Interviewer: The target is an AsnC family transcriptional regulator from Exiguobacterium: MDQIDQQIVRILQDDARIPWSELGRQIGLSAPAVIERVRKMEDAGIIEGFRAVINPEALAQGLLAIVMFEETRCAGLIEFCKGHPEVVECHRLTGSYNFMVKLQTASVATLERFLDDASVYGKPSTWIRLSTPVPFTGYTI

The starting binder is a nanobody: EVQLVESGGGLVQTGDSLRLSCAASGSSVSPAMMAWFRQAPGKQRELVARVYGSGYAEYADFAKVRFTISRDTAKQTVYLQMSSLRPEDTAVYYCAVFYNRRYYWGQGTQVTVSS

Backbone model:
């Protein structure tokens, strides 16, 4: 990834809907040249995709819980998480807590039902997110 | 790979009841959630109801009173009991499971409610 590609990615992390002509104007390239570089970075796996960032409150899913599992039935837990629509992330970890699950759900009642269903796959410990002082907004480039 | 087979659709009259069923096969684990959707001609596909492994169910507003979703975990089967059917319930009804960030669908079963 050369310096021009780094500039493109830096700008796209701030505004992925920027017109290619405007991005090109900012970095001294034509729109076709920008498009070619972005396509090459996608082909190389440097840019993995573009996604809308959705406010969960708009979906009536304003409760975020972090659920850590120990003593897990690993393959079963992974498949359970893949099949559960409220699981937004599932990470396998080193140490006694084998998995961390981020659950985006509607209420304490729906959290409890998730925990009941998930408990056959391990011993859950749950934290409810109060706030997110530093959200993910991209990588420093 | 998950395969979904719906059954129980048909032609009925206003006020009748109908029970849809859907069997999931080929799954390596029990689906965490199974659902019914419907699509009327010229309309978008819409959720009717979904049910989780605990038996917890969620319903669209139009379905809350007249429809009941349930599942038989041992048979990997989901049911939709529809009561007091109306002509506006006429649609193709689809069974769905959620897996790896997207829905998987059956072929659908036609429900037609005559006046």
């Amino acid at each position: 990834m050369d310096q021009i590609d780094q500039q493109i990615v830096r700008i796209l992390q701030d505004d992925a809907r920027i017109p290619w002509s405007e991005l090109g104007r900012q970095i001294g390239l034509s729109a076709p040249a920008v498009i070619e570089r972005v396509r090459k970075m996608e082909d190389a796996g440097i840019i993995e995709g573009f996604r809308a960032v959705i406010n969960p409150e708009a979906l009536a899913q304003g409760l975020l819980a972090i659920v850590m599992f120990e003593e897990t039935r690993c393959a079963g837990l992974i498949e359970f998480c893949k099949g559960h629509p409220e699981v937004v992330e599932c990470h396998r970890l080193t140490g006694s807590y084998n998995f961390m699950v981020k659950l985006q759900t509607a209420s304490v009642a729906t959290l409890e039902r998730f925990l009941d269903d998930a408990s056959v796959y391990g011993k859950p410990s749950t934290w409810i997110r109060l706030s997110t002082p530093v959200p993910f907004t991209g990588y420093t480039i | 790979e998950v395969q979904l087979v719906e059954s129980g659709g048909g032609l009925v009259q206003t006020g009748d009841s109908l029970r849809l069923s859907c069997a999931a096969s080929g799954s390596s684990v029990s689906p965490a959630m199974m659902a019914w959707f419907r699509q009327a001609p010229g309309k978008q596909r819409e959720l009717v109801a979904r049910v989780y492994g605990s038996g917890y169910a969620e319903y669209a507003d139009f379905a809350k009173v007249r429809f009941t979703i349930s599942r038989d975990t041992a048979k990997q089967t989901v049911y939709l009991q529809m009561s007091s059917l109306r002509p506006e319930d006429t649609a193709v009804y689809y069974c769905a499971v959620f897996y790896n960030r997207r829905y998987y669908w059956g072929q659908g079963t036609q429900v037609t409610v005559s006046s």

Where do they meet?

Designer: On the target's helical residues Glu79, Phe80, Lys82, Gly83, Arg113 and Asp117, and its loop around His84 and Pro85. Structures and the effects of sequence changes are all computed, not measured. Numbering is sequential along each chain, without an antibody scheme. Substitutions are always in the nanobody, and each trial is compared with the parent sequence, the best so far.

Interviewer: How does Ala32Thr + Tyr56Glu + Arg101Trp compare with the parent?

Designer: It falls far short in predicted affinity. In CDR1, Ala32 lies against target Phe80 and His84; in CDR2, Tyr56 covers target Thr110 and Arg113; CDR3's Arg101 is peripheral. The variant has no reliable placement, so the cause is unclear.

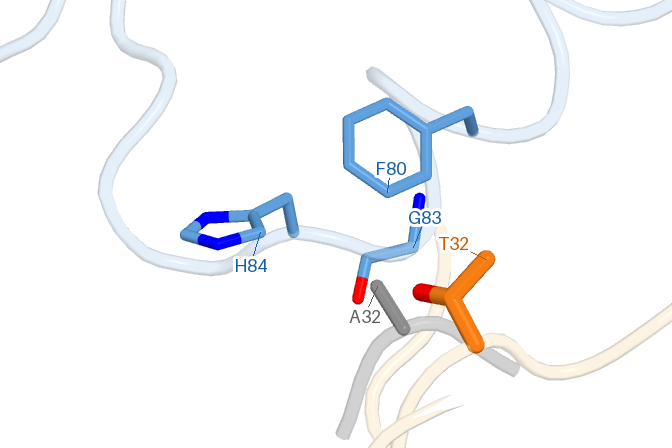
Ala32Thr near target Phe80 and His84, with old side chains gray, new ones orange and target residues blue. In every panel, a dashed line is a polar contact in that particular model; the text goes by what most predictions agree on, which may be fewer bonds.

Interviewer: Should I worry about Asn100Phe + Arg101Phe?

Designer: Yes, binding is predicted to worsen. Asn100 in CDR3 makes a backbone hydrogen bond with target Lys82. Two neighboring rings might disturb that loop, but the variant's position is uncertain.

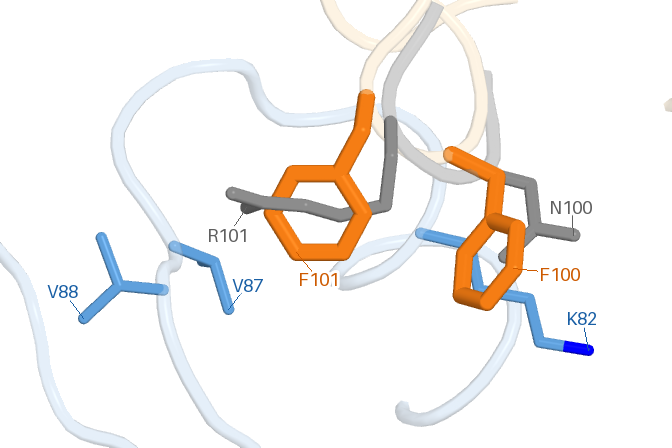
Asn100Phe + Arg101Phe near target Lys82, Val87 and Val88.

Interviewer: Predict the consequence of Phe98Ser + Tyr99Ala.

Designer: Probably much weaker engagement. In CDR3, Phe98 rests on target His84 and Pro85, while Tyr99 hydrogen-bonds to target Glu79 and leans on Lys82. No dependable pose emerges, plausibly because small side chains cannot replace both rings.

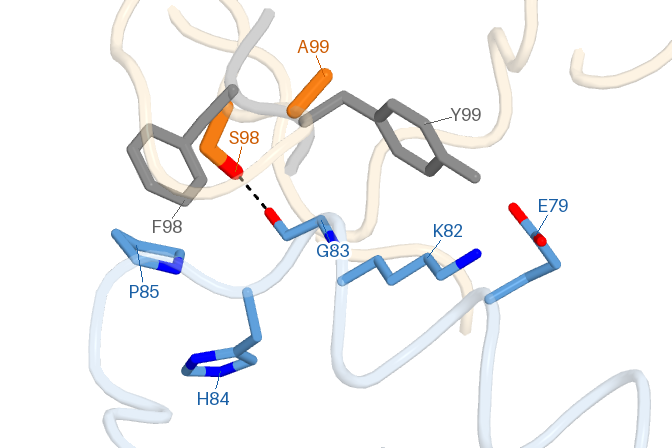
Phe98Ser + Tyr99Ala near target Glu79, Lys82, His84 and Pro85.

Interviewer: How does Ala32Ser + Gly53His compare?

Designer: It is predicted to fall short. Serine adds polarity beside target Phe80, and histidine adds bulk where CDR2's Gly53 grazes target Asp117. Without a settled pose, neither can be singled out.

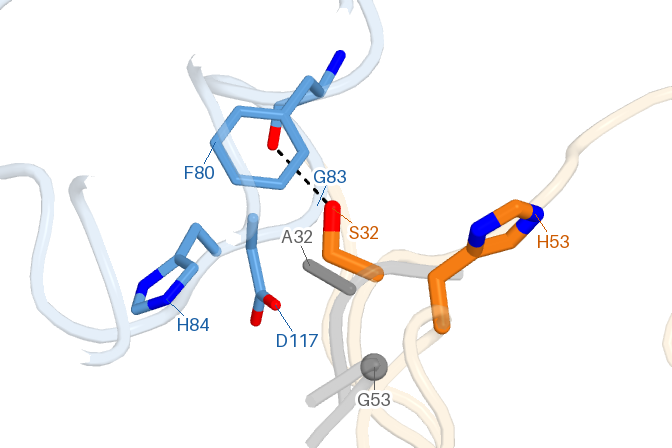
Ala32Ser + Gly53His near target Phe80, His84 and Asp117.

Interviewer: Is Ser54Thr + Tyr99Lys a concern?

Designer: Yes, predicted binding worsens sharply. Ser54 in CDR2 has a backbone hydrogen bond to target Asp117. Lysine at 99 could pair with target Glu79, but lacks tyrosine's flat face and might repel target Lys82. The model leaves this unresolved.

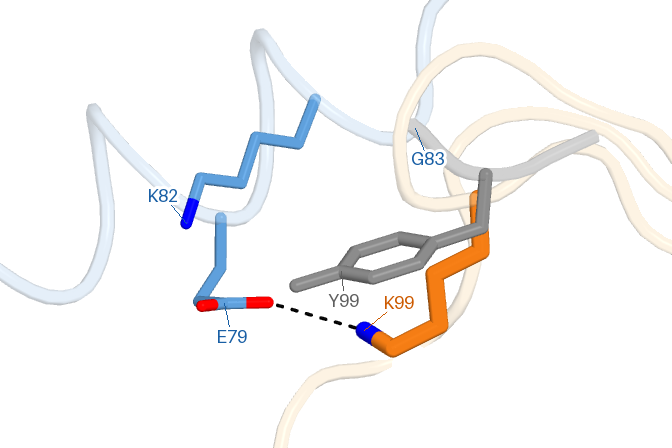
Tyr99Lys near target Glu79 and Lys82.

Interviewer: What follows from Phe98Asn + Tyr99Val?

Designer: Probably much weaker engagement, with no trustworthy pose. Both CDR3 rings go again, and valine's hydrophobicity apparently cannot compensate.

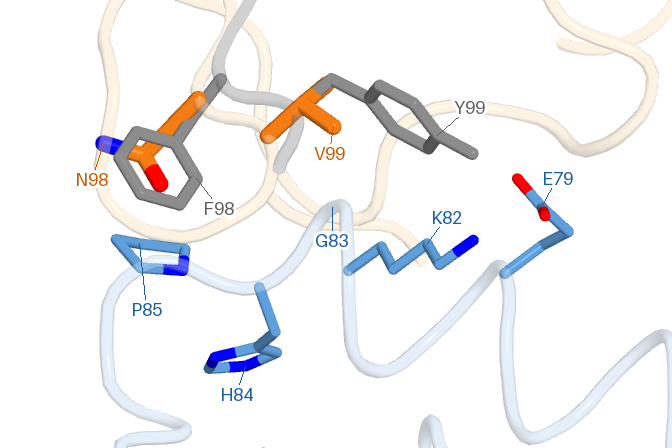
Phe98Asn + Tyr99Val near target Glu79, Lys82, His84 and Pro85.

Interviewer: Where does Val29Asn + Met33Phe stand?

Designer: Far below the parent in predicted affinity. These CDR1 residues touch target Glu79 and Pro85 respectively. A rigid ring may fit less readily than flexible methionine, though the variant cannot be placed reliably.

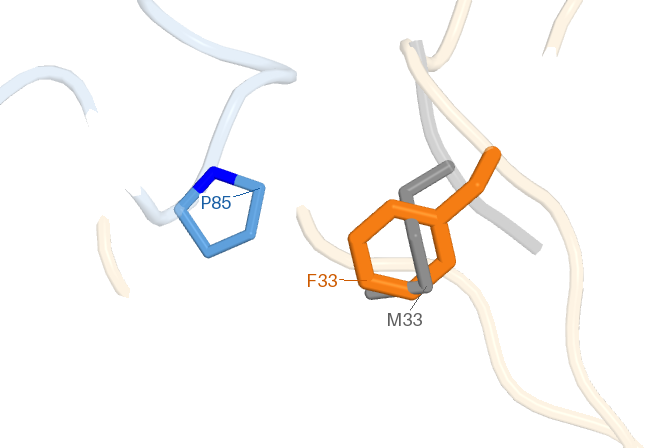
Met33Phe near target Pro85.

Interviewer: Should Phe98Asn + Asn100His worry me?

Designer: Yes, binding is predicted to worsen greatly, and the pose is uncertain. Keeping Tyr99 is not enough. I suspect the loss of Phe98's cover over target His84 and Pro85, but histidine could contribute.

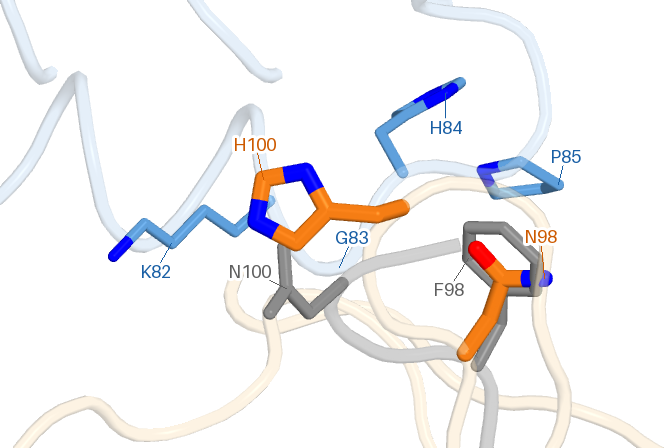
Phe98Asn + Asn100His near target Lys82, His84 and Pro85.

Interviewer: Predict the effect of Ser28Asp + Ser54Arg.

Designer: Probably stronger engagement, so this becomes the parent. Arginine's long, positive side chain forms a salt bridge with target Asp117 and reaches Val120, whereas serine offered a backbone bond. Asp28 in CDR1 makes no lasting contact, so Arg54 is the likelier contributor. Binder Met33 and Phe98 also gain contacts with target Gly83, while Ala32 leaves target Phe80 and His84, and Tyr56 leaves Thr110.

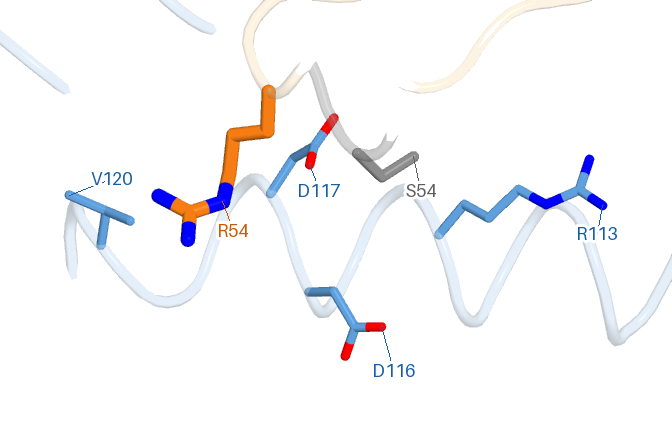
Ser54Arg near target Asp117 and Val120.

Interviewer: How does Tyr99Arg + Arg101Leu compare?

Designer: It falls far short in the prediction, without a credible pose. Leucine removes a positive charge near the target's Arg51, which should help, but losing the ring against target Glu79 and Lys82 may outweigh that.

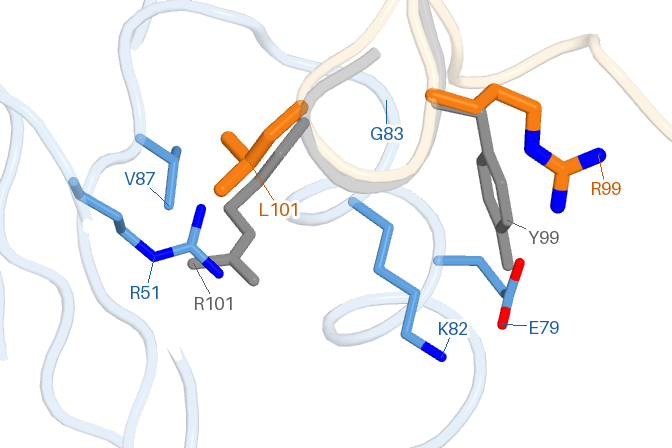
Tyr99Arg + Arg101Leu laid onto the parent's pose, near target Arg51, Glu79 and Lys82.

Interviewer: Should I worry about Ala32Tyr + Tyr52Phe?

Designer: No, it should enhance binding, and both carry forward. Ala32 touched only target Gly83; tyrosine keeps that contact and reaches target Glu79 with a hydrogen bond. In CDR2, Phe52 still covers target His84 and Pro85, suggesting the hydroxyl is dispensable. Binder Arg50 also gains a salt bridge with target Glu86, and binder Arg101 bonds to the backbone of target Val88.

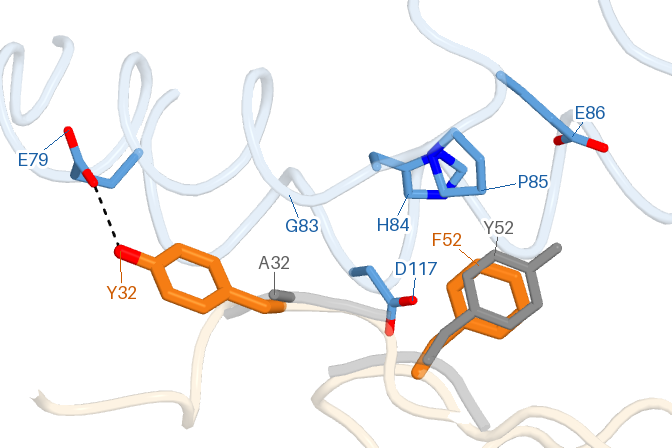
Ala32Tyr + Tyr52Phe near target Glu79, Gly83, His84 and Pro85.

Interviewer: What would Gly53Asp + Tyr56Arg + Tyr99Gly do?

Designer: Probably weaken engagement greatly. Tyr56 now lies against target Arg113 and hydrogen-bonds to Asp116. The variant has no firm pose, but it could put like charges beside target Asp117 and Arg113, and it removes the side chain at 99.

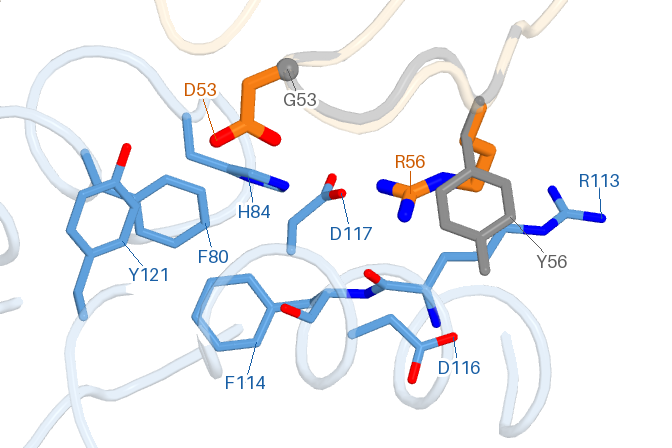
Gly53Asp + Tyr56Arg laid onto the parent's pose, near target Arg113, Asp116 and Asp117.

Interviewer: How does Arg50Tyr + Glu58Leu measure up?

Designer: It is predicted to fall short. Neither new CDR2 residue holds a contact. Glu58 only brushed the target, so losing Arg50's salt bridge to target Glu86 is the more visible cost.

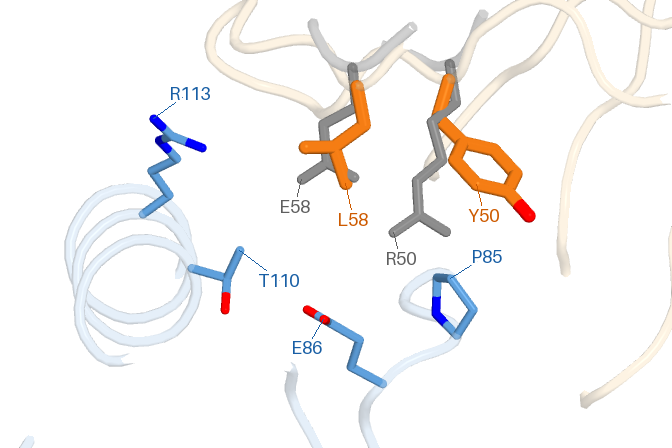
Arg50Tyr + Glu58Leu near target Glu86, Thr110 and Arg113.

Interviewer: Is Pro31Gln + Arg54Lys risky?

Designer: Yes, predicted binding worsens. CDR1's Pro31 sits against target Phe80, and glutamine trades that for a hydrogen bond to target Tyr121. Lysine still touches target Asp117. The nonpolar contact may be worth more than the new bond, though lysine could share the blame.

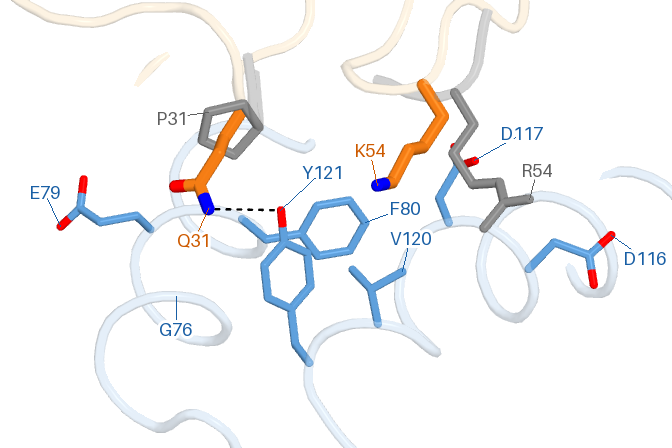
Pro31Gln + Arg54Lys near target Phe80, Asp117 and Tyr121.

Interviewer: Predict the consequence of Asp28Thr + Tyr56Ser.

Designer: Probably weaker engagement. Position 28 stays out of steady contact. Serine keeps touching target Arg113 and exchanges tyrosine's bond to target Asp116 for one to Asp117. Binder Phe52 and Glu58 reach target Arg113, but Pro31 loses target Phe80, which may matter more.

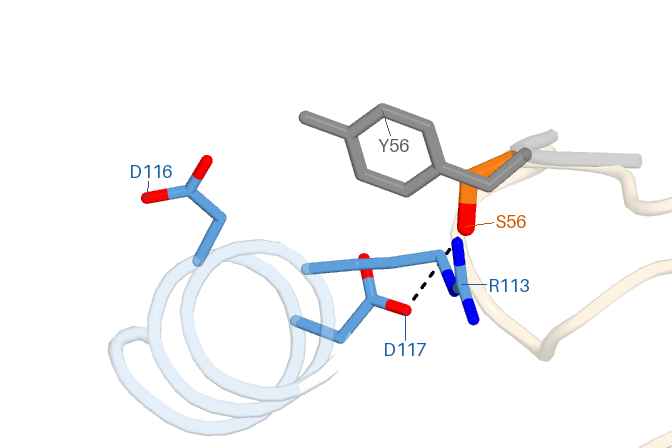
Tyr56Ser near target Arg113, Asp116 and Asp117.

Interviewer: How does Tyr56Trp + Glu58Arg + Asn100Val compare?

Designer: Its predicted affinity is lower. Tryptophan touches target Arg113 but loses the Asp116 bond. Arg58 takes over target Glu86 from binder Arg50, merely moving a salt bridge. Val100 keeps the backbone bond to target Lys82 and adds packing, and Arg54 bonds to target Asp116's backbone. These exchanges do not clearly explain the decline.

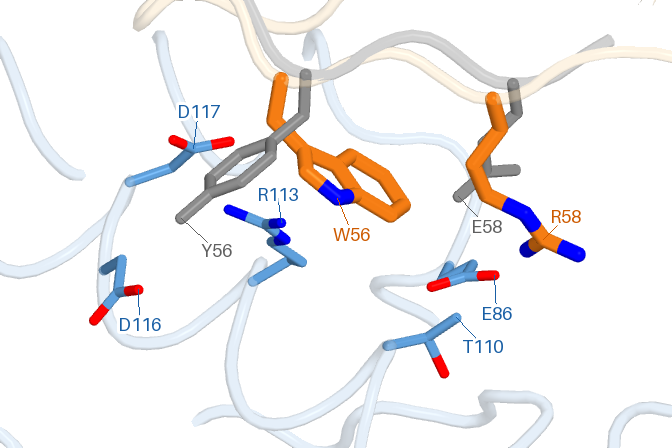
Tyr56Trp + Glu58Arg near target Glu86, Arg113 and Asp116.

Interviewer: Should I worry about Gly53Pro + Tyr56Ser + Tyr99Trp?

Designer: No, it should enhance binding, and it becomes the parent. Proline fits against target Phe80 and Asp117, where glycine hardly made contact, and may stiffen the loop. Tryptophan preserves the hydrogen bond to target Glu79 and a flat face against Lys82. Ser56 keeps target Arg113 but gives up Asp116; having also appeared in a losing variant, it may simply be tolerated. Binder Pro31 gains target Glu79 and Phe52 gains Arg113, although binder Arg50 now sits near that like charge.

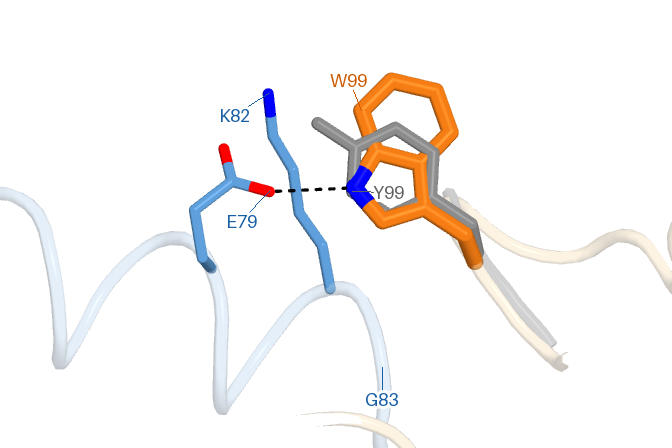
Tyr99Trp near target Glu79 and Lys82.

Interviewer: What do you expect from Pro53Leu + Phe98Leu?

Designer: Probably much weaker engagement. Leu53 loses proline's contacts, and Leu98 keeps target Gly83 and Pro85 but loses His84. CDR1 rearranges too: Pro31 leaves target Glu79 and Phe80, and Tyr32 shifts its hydrogen bond from target Glu79 to Asp117. Shape seems to matter beyond hydrophobicity.

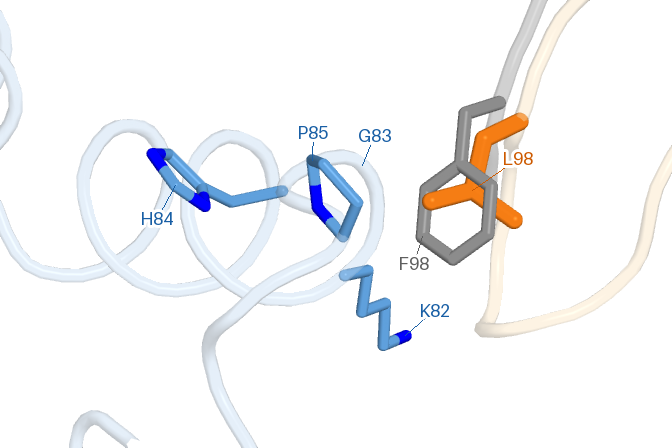
Phe98Leu near target Gly83, His84 and Pro85.

Interviewer: Which design is best overall?

Designer: The one carrying Ser28Asp + Ala32Tyr + Tyr52Phe + Gly53Pro + Ser54Arg + Tyr56Ser + Tyr99Trp. It has a confidently modelled interface and is predicted to bind far better than the start: EVQLVESGGGLVQTGDSLRLSCAASGSDVSPYMMAWFRQAPGKQRELVARVFPRGSAEYADFAKVRFTISRDTAKQTVYLQMSSLRPEDTAVYYCAVFWNRRYYWGQGTQVTVSS

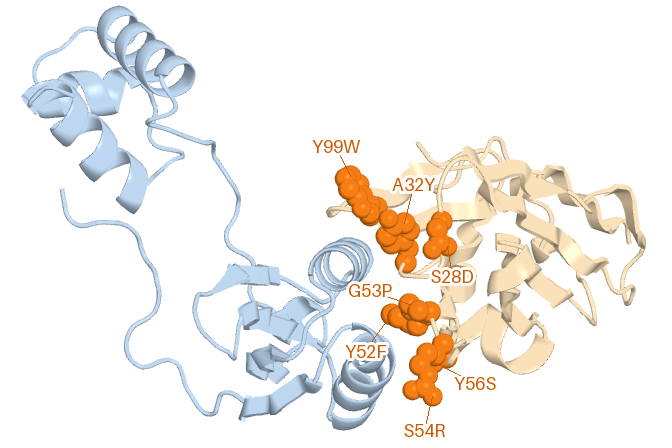
The final complex, target pale blue and binder pale orange, with side chains that differ from the start as orange spheres.

Interviewer: What does this target want from a binder?

Designer: The predictions favor aromatic rings around the target's stretch from Glu79 to Pro85: binder Phe98 and Phe52 at His84, and Tyr32 and Trp99, which also donate hydrogen bonds to Glu79. Compact prolines at binder 31 and 53 suit target Phe80, and arginine at 54 suits Asp117. Binder Met33 and Asn100 supply backbone bonds to target Gly83 and Lys82, while Glu58 pairs with target Arg113.

They disfavor nonaromatic residues at 98 or 99, and histidine, aspartate or leucine at 53. Since every trial combines substitutions, these preferences are inferences about individual positions.